A nanobody against a clostridial YhcH/YjgK/YiaL family protein

A protein surface that mixes nonpolar side chains with charged ones poses a chemical problem. A partner must cover the nonpolar parts closely enough to displace water, without burying any polar group that then has nothing to bond with. The site considered here, on a YhcH/YjgK/YiaL family protein from Clostridium, is such a surface, with valine, isoleucine and phenylalanine on its strands and glutamates and lysines nearby. The binder is a nanobody. All structures and outcomes are computed rather than measured, so every judgment of binding is a prediction.

The target sequence: MIFGDINNLGDMEKSLPGPILKTINYLKNNDFLNMKAGVYEIEGNDIFAQVIDATTKEKNDAKPEVHKKYIDVQFSVEGKEKIGFARDTGNNKITEDLLDEKDIKFYENAENEIDLIMKPGNFAVLFPNDVHRPACSVGTPESIRKVIVKVNTALL

The starting nanobody: QVQLQESGGGLVQAGGSLRLSCAASRSWVIDFENNWYRQPPGMQRELVATIDEDGSTDYADSVKGRFTISRDRARNTVYLQMNSLKPEDTGVYYCNALFSFDYYDFEFDYWGQGTQVTVSS

The two are predicted to dock like this:
């Protein structure tokens, strides 16, 4: 997992894989507040963006998830979101496995979960072994805008 | 933005065949979940066929063995081959592309305008 701020990358750019750096540059160079929610191509089906409007919810109403084919680059545009994060231990109880159909698997809970506080300009790079529980409220439920960029693992 | 355009509808006699096409405006759209729905006269829209990103297919029981969904990456097109058509297959057929990687209430679905299929007895 990589957590950062597009307004303060500093020396982090030297450590980012090329496809991830391309994604971070896309996030820096677009005005997502003025874009319609929807799906946008960056590099065919290898890299694409989802511009999303959502309402945050209580942590217990969200499920931890993993992906297999795509890396998530989650980016906060507006509002605050809590994303639960854990390394995948192999011990979490699976509640639904749709990896082959939809590139997603859900767990009931995740061991050793920590909270990432997402504020505007923050991003999180979540690899296949990074369990994440998105759309959790920091306090009370609130409206957020976020971008999720899907990056095909085959590019790494 | 993603756009979908259906074609290939029309009038056909019972027992006949039609091939519907769904052309996508972007090449990558057909690599994800693509669906065919139909809306029979006076009824709700119903799912007819699905093709997932791994190429797995699924069908409504009423059309199994008669209909085949497929994709052609070179033409950016999803097809519905409809054989042994029945009057009950009459309706407006819609193609749909669905982006549903996360389960927390933000799916992006794109719909075509529909094409009329009429099966006469």
């Amino acid at each position: 997992m990589i957590f950062g701020d597009i307004n303060n990358l500093g020396d982090m750019e030297k450590s980012l894989p090329g496809p991830i750096l391309k994604t971070i540059n896309y996030l820096k160079n677009n005005d997502f507040l003025n874009m319609k929610a929807g799906v946008y191509e960056i590099e065919g089906n290898d890299i694409f963006a989802q511009v999303i409007d959502a309402t945050t919810k209580e942590k217990n109403d969200a499920k931890p998830e993993v992906h297999k084919k795509y890396i998530d680059v989650q980016f906060s545009v507006e509002g605050k979101e809590k994303i639960g994060f854990a390394r995948d231990t192999g011990n979490n109880k699976i509640t639904e496995d749709l990896l082959d159909e939809k590139d997603i698997k859900f767990y009931e809970n995740a061991e050793n979960e920590i909270d990432l506080i997402m504020k505007p300009g923050n991003f999180a790079v979540l690899f296949p072994n990074d369990v994440h529980r998105p759309a959790c409220s920091v306090g009370t439920p609130e409206s957020i805008r976020k971008v999720i960029v899907k990056v095909n693992t085959a590019l790494l | 933005q993603v756009q979908l355009q259906e074609s290939g509808g029309g009038l056909v006699q019972a027992g006949g065949s039609l091939r519907l096409s769904c052309a996508a405006s972007r090449s990558w759209v057909i690599d994800f979940e693509n669906n065919w729905y139909r809306q029979p006269p006076g009824m709700q829209r119903e799912l007819v066929a699905t093709i997932d990103e791994d190429g797995s297919t699924d069908y409504a029981d009423s059309v199994k063995g008669r209909f085949t969904i497929s994709r052609d990456r070179a033409r950016n097109t999803v097809y519905l081959q409809m054989n042994s058509l029945k009057p009950e297959d009459t309706g407006v057929y819609y193609c749909n592309a669905l982006f549903s990687f996360d389960y927390y209430d933000f799916e992006f679905d794109y719909w075509g305008q529909g094409t009329q299929v009429t099966v006469s007895s």

Residues are numbered sequentially along each chain, not by an antibody convention. At the start, Trp28, Asp31 and Phe32 of the nanobody's CDR1 loop gather around target Asn45. In CDR3, Phe99, Phe108 and Tyr110 meet target Val39, and Phe106 lies on target Ile52. Each candidate is made from the running best and compared with it.

The first candidate has aspartate in place of Glu53, a CDR2 residue that only grazes target Lys69, Glu101 and Lys102. The mutation is predicted to be deleterious. The complex cannot be modelled reliably, so the cause is uncertain, though the shorter acid may fall short of the lysines.

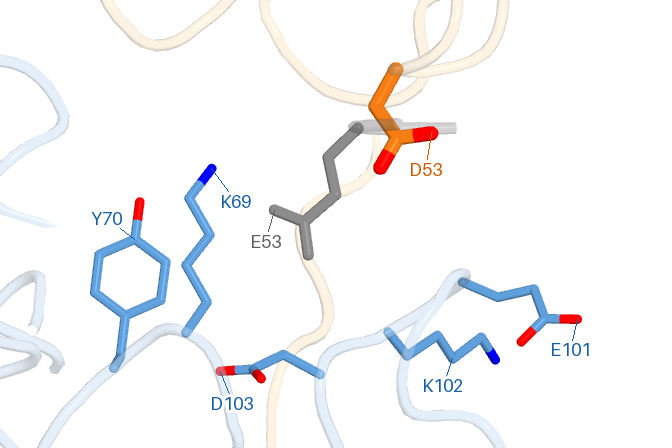
Aspartate in place of Glu53 near target Lys69, Glu101 and Lys102, with the old side chain gray, the new one orange and target residues blue, as in all the close-ups. Throughout, dashed lines are the polar contacts of just the one model drawn; the text follows the consensus of the predictions, so the two can differ.

Next come two mutations together, histidine in place of Arg26 in CDR1 and valine in place of Tyr103 in CDR3. The arginine brushes target Glu41, and the tyrosine rests against the target's Phe106. The pair is predicted to be beneficial and becomes the running best. His26 hydrogen-bonds to Glu41, while Val103 keeps the phenylalanine contact and adds a backbone hydrogen bond to target Lys57. The nanobody also shifts: its Trp28 leaves Glu41 for target Phe48, its Glu53 forms a salt bridge with target Lys102, its Tyr104 reaches target Ile52, and its Asp31 loses a hydrogen bond to target Asn45. The new seating may explain the gain, which cannot be assigned to either mutation alone.

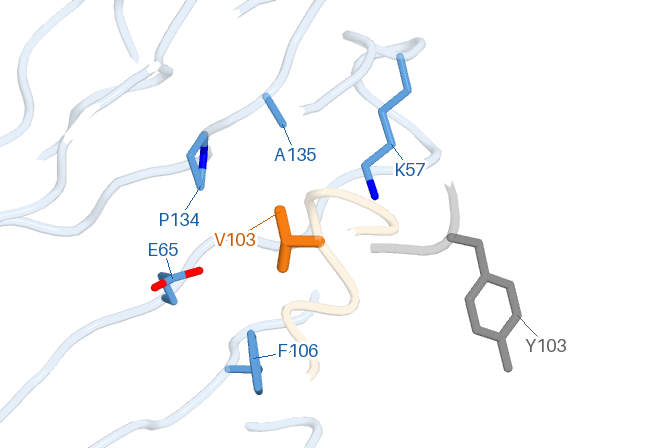
Valine in place of Tyr103 near target Lys57 and Phe106, with the old binder laid onto the new pose.

The third candidate puts serine in place of Tyr104. This CDR3 ring now lies against target Ile52, Ala54, Pro134, Ala135, Lys146 and Ile148, and hydrogen-bonds to Lys146. The prediction is strongly deleterious, with no dependable placement of the nanobody. Serine keeps a hydroxyl but presumably can neither cover this largely nonpolar patch nor reach the lysine.

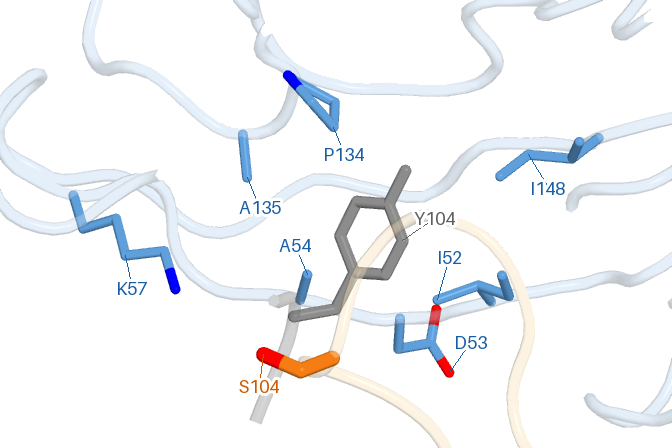
Serine in place of Tyr104, laid onto the earlier pose, near target Ile52, Ala54, Pro134 and Ile148.

Tyrosine in place of the nanobody's Phe106 alters a CDR3 ring that contacts target Ala37, Ile52 and Asp53. This is predicted to be highly deleterious, and the binding mode becomes uncertain. The only addition is a hydroxyl, which suggests that the tip of the ring has no spare room or no suitable polar partner.

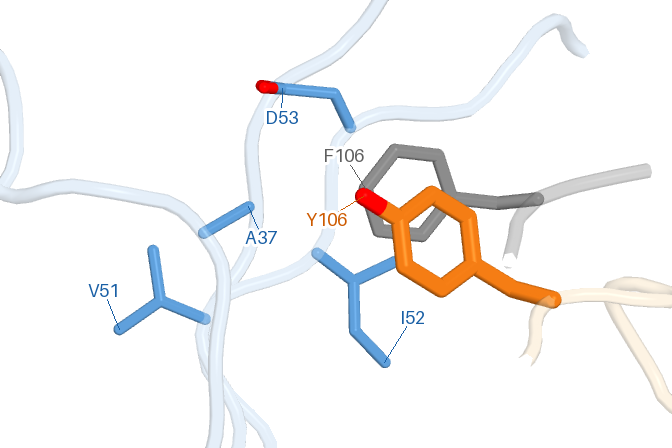
Tyrosine in place of binder Phe106 beside target Ala37, Ile52 and Asp53.

Another candidate carries isoleucine in place of Val103, the residue that bonds through its backbone to target Lys57 and touches target Phe106. Its predicted effect is severely deleterious, and no trustworthy complex emerges. An extra methylene may crowd the loop in its shifted position, but the contacts do not explain so large an effect.

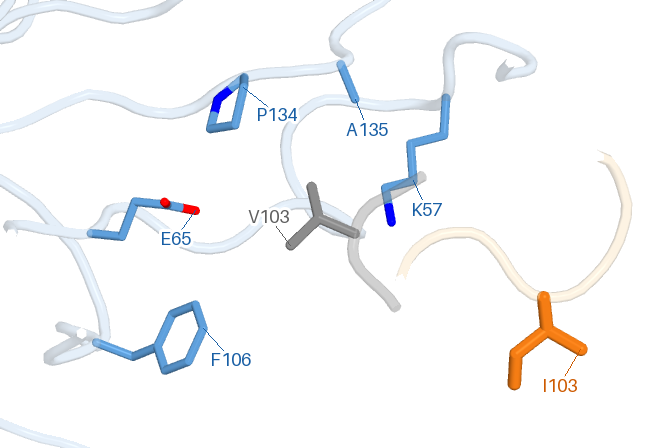
Isoleucine in place of Val103, laid onto the earlier pose, near target Lys57 and Phe106.

Tryptophan in place of Phe99 enlarges a CDR3 ring that sits on target Val39. The mutation is predicted to be beneficial and is carried forward. Trp99 stays on the valine, and in CDR1 Ser27 gains contact with target Asn45 and Trp28 returns to target Glu41, although the salt bridge from Glu53 to target Lys102 is lost. The broader indole may cover the valine better and help settle the neighboring loop.

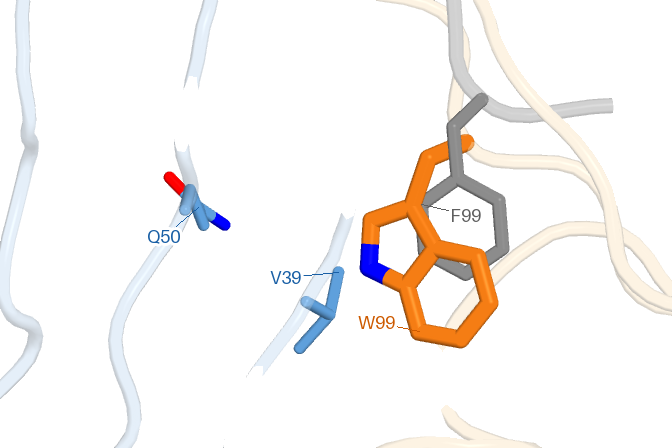
Tryptophan in place of Phe99 near target Val39 and Gln50.

With leucine in place of Phe108, the next candidate changes a CDR3 residue that lies over target Gly38 and Val39. The result is predicted to be neutral, and the running best keeps phenylalanine. Leucine holds the glycine contact while giving up the valine. Glycine leaves the strand backbone exposed, and an aliphatic side chain apparently covers it about as well as a ring.

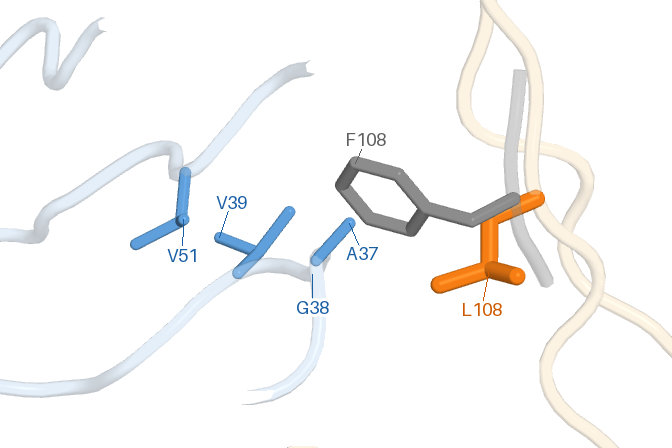
Leucine in place of Phe108 over target Gly38 and Val39.

The eighth candidate combines serine in place of Asp54 with valine in place of Phe106. The CDR2 aspartate touches target Glu101, and the phenylalanine lies against target Ala37, Ile52 and Asp53. Together they are predicted to be deleterious. Ser54 hardly reaches Glu101, and Val106 only skims target Ile52, Asp53 and Ala54. The nanobody's Trp99 and Phe108 pick up target Phe48 and Ala37, respectively, while its Gln1 leaves target Glu41. Lost packing at position 106 is a plausible cause, but the two mutations cannot be separated.

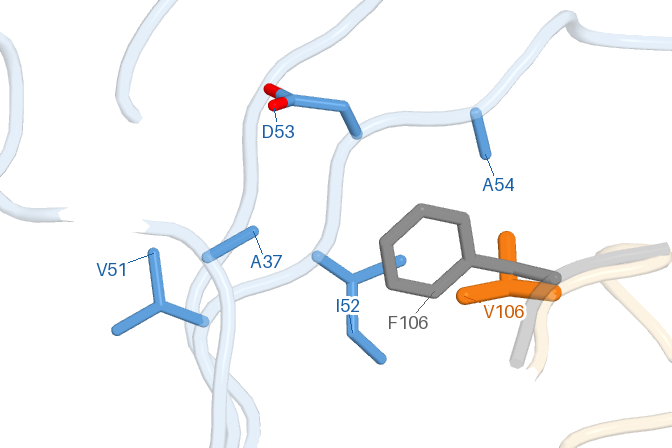
Valine in place of binder Phe106 near target Ala37, Ile52, Asp53 and Ala54.

Glycine in place of Tyr110 changes a residue at the end of CDR3 that hydrogen-bonds to the backbone of target Val39. A strongly deleterious effect is predicted, and the nanobody finds no well-defined position. Glycine removes the whole side chain and makes the backbone more flexible, so both lost contact and a looser loop may contribute.

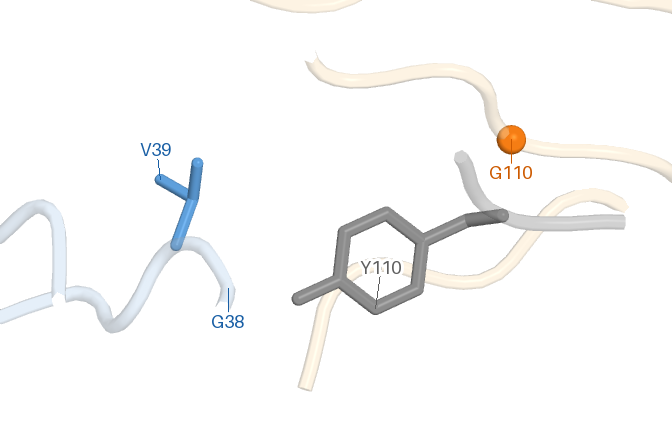
Glycine in place of Tyr110 near target Gly38 and Val39.

The tenth candidate has valine in place of Phe32, a CDR1 residue that by now makes no persistent contact with the target. This is predicted to be strongly beneficial and gives a new running best. Val32 has no persistent contact either. Elsewhere, the nanobody's Tyr110 now rests against target Val39 and its Gln1 leaves target Glu41. These small differences hardly explain the gain; perhaps removing a bulky ring lets the loops sit more comfortably.

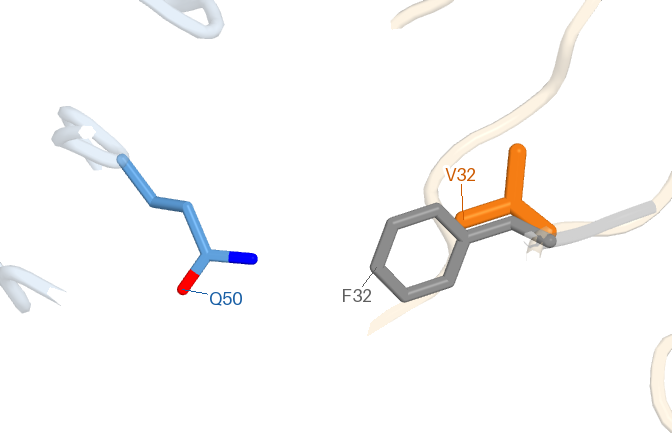
Valine in place of Phe32, with target Gln50 drawn.

Asparagine in place of Phe101 alters a CDR3 residue now lying on target Gln50 and Ile52. The mutation is predicted to be markedly deleterious. Asn101 hydrogen-bonds to Gln50 and still touches Ile52, Trp99 gains contact with both, and Tyr104 bonds to target Gln74. In CDR1, however, His26 and Trp28 lose their links to target Gly44, and Ser27 its backbone bond to target Asn45. The new polar contacts seem poor compensation for the lost ring and the loosened CDR1.

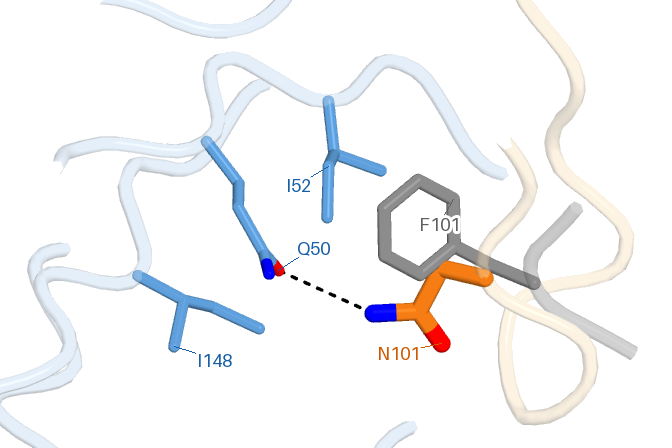
Asparagine in place of Phe101 near target Gln50, Ile52 and Ile148.

Lysine in place of Tyr104 returns to the ring that spans the patch around target Ile52, Pro134 and Ile148 and bonds to target Lys146. It is predicted to be very deleterious, leaving the arrangement of the complex unresolved. Lysine is long but lacks a flat face, and it would probably bring a positive charge close to that of Lys146.

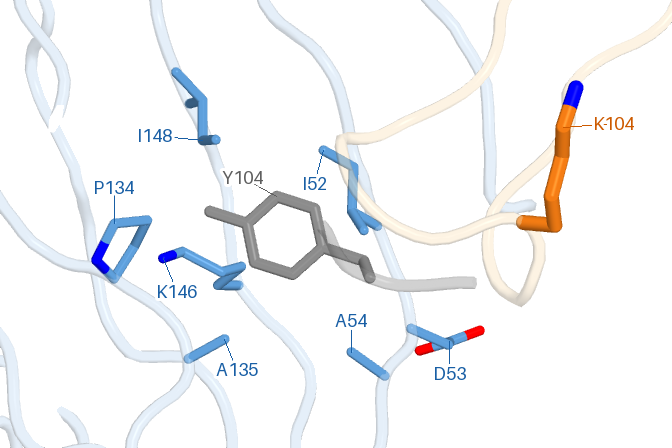
Lysine in place of Tyr104, laid onto the earlier pose, near target Ile52, Pro134, Lys146 and Ile148.

A further candidate pairs asparagine in place of Asp54, the neighbor of target Glu101, with threonine in place of Tyr104, on the same nonpolar patch. The combination is predicted to be strongly deleterious and yields no credible binding mode. Given the serine and lysine results, loss of the tyrosine could account for this, and the effect of Asn54 remains unknown.

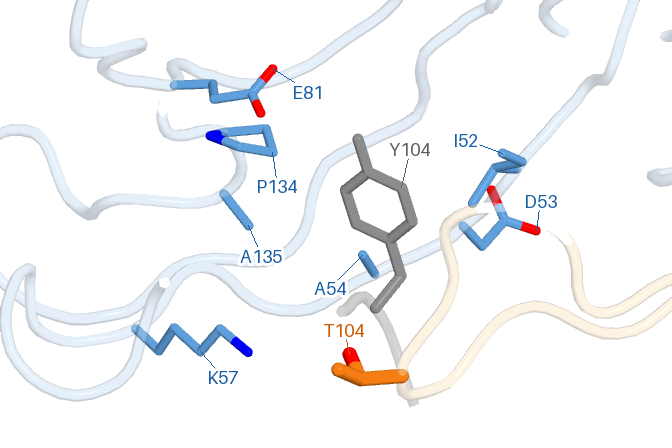
Threonine in place of Tyr104, laid onto the earlier pose, near target Ile52, Ala54, Pro134 and Ala135.

Tyrosine in place of Phe108 adds a hydroxyl to the ring over target Gly38 and Val39. Here the prediction is heavily deleterious. Tyr108 touches target Ala37 and Gly38 instead, and the nanobody's Trp28 loses its contacts with target Glu41, Gly44 and Asn45. Since leucine also leaves Val39 without penalty, that loss is an unlikely cause. More probably, accommodating the hydroxyl displaces the nanobody enough to disturb CDR1.

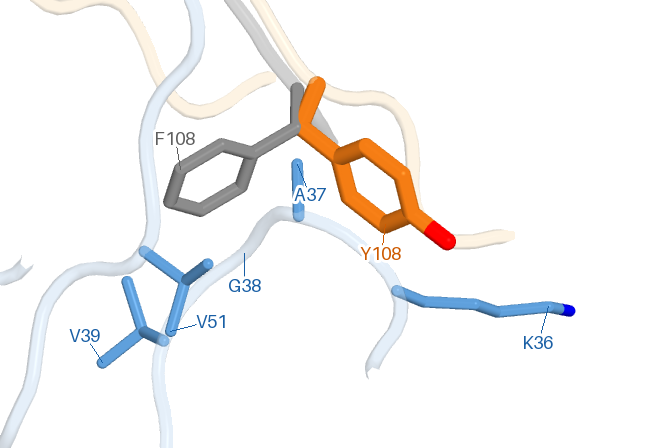
Tyrosine in place of Phe108 near target Ala37, Gly38 and Val39.

Lysine in place of His26 changes the CDR1 residue that hydrogen-bonds to target Glu41 and lies against both it and Gly44. The mutation is predicted to be sharply deleterious. Lys26 forms a salt bridge with Glu41 but leaves Gly44. The nanobody also loses the hydrogen bonds from Ser27 to target Asn45 and from Trp28 to Gly44, and the contact of Asp54 with target Glu101. The compact imidazole seems to position CDR1 in a way that a long, flexible cation does not.

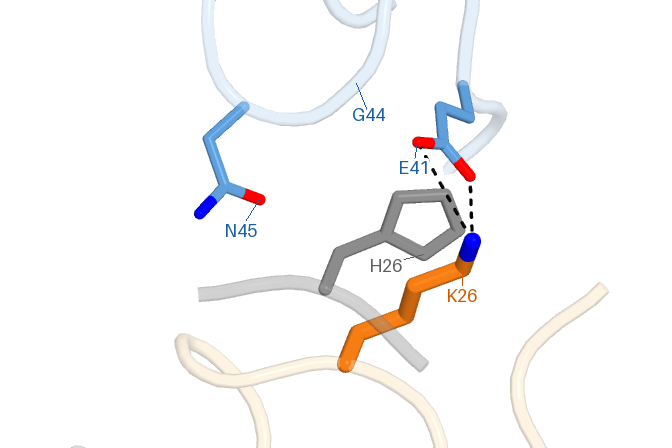
Lysine in place of His26 near target Glu41, Gly44 and Asn45.

The best design overall is the tenth candidate, which carries His26, Val32, Trp99 and Val103. Its interface is modelled with confidence, and it is predicted to bind far better than the starting nanobody.

The final sequence: QVQLQESGGGLVQAGGSLRLSCAASHSWVIDVENNWYRQPPGMQRELVATIDEDGSTDYADSVKGRFTISRDRARNTVYLQMNSLKPEDTGVYYCNALWSFDVYDFEFDYWGQGTQVTVSS

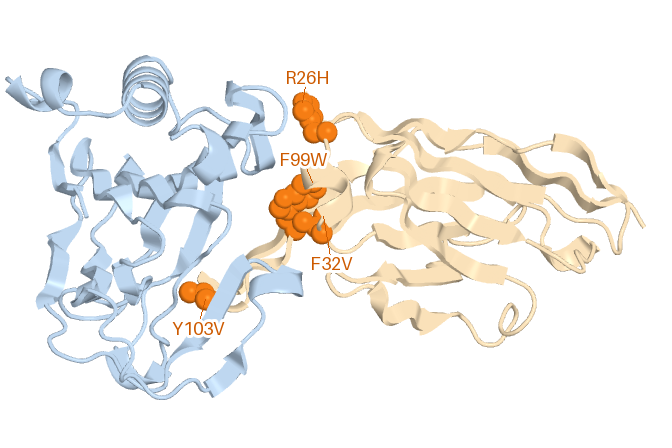
The final complex, with the target pale blue, the binder pale orange and the side chains that differ from the start as orange spheres.

For this target, the predictions favor a CDR3 that covers the strands with aromatic side chains. Tyr104 suits the patch around target Ile52 and Ile148 while bonding to Lys146, Phe101 and Phe106 share that same isoleucine, and Trp99 and Tyr110 meet target Val39. Binder position 108 accepts phenylalanine or leucine, and position 103 does best with valine. In CDR1, the predictions favor histidine at 26 facing target Glu41, with Ser27 and Trp28 bonded to the target's Gly44 and Asn45 loop, and valine over phenylalanine at 32. In CDR2 they prefer glutamate to aspartate at 53. They disfavor hydroxyls on the rings at 106 and 108, isoleucine at 103, and small or charged substitutes for the contacting aromatics. A new hydrogen bond or salt bridge is not expected to help if it costs the fit of CDR1.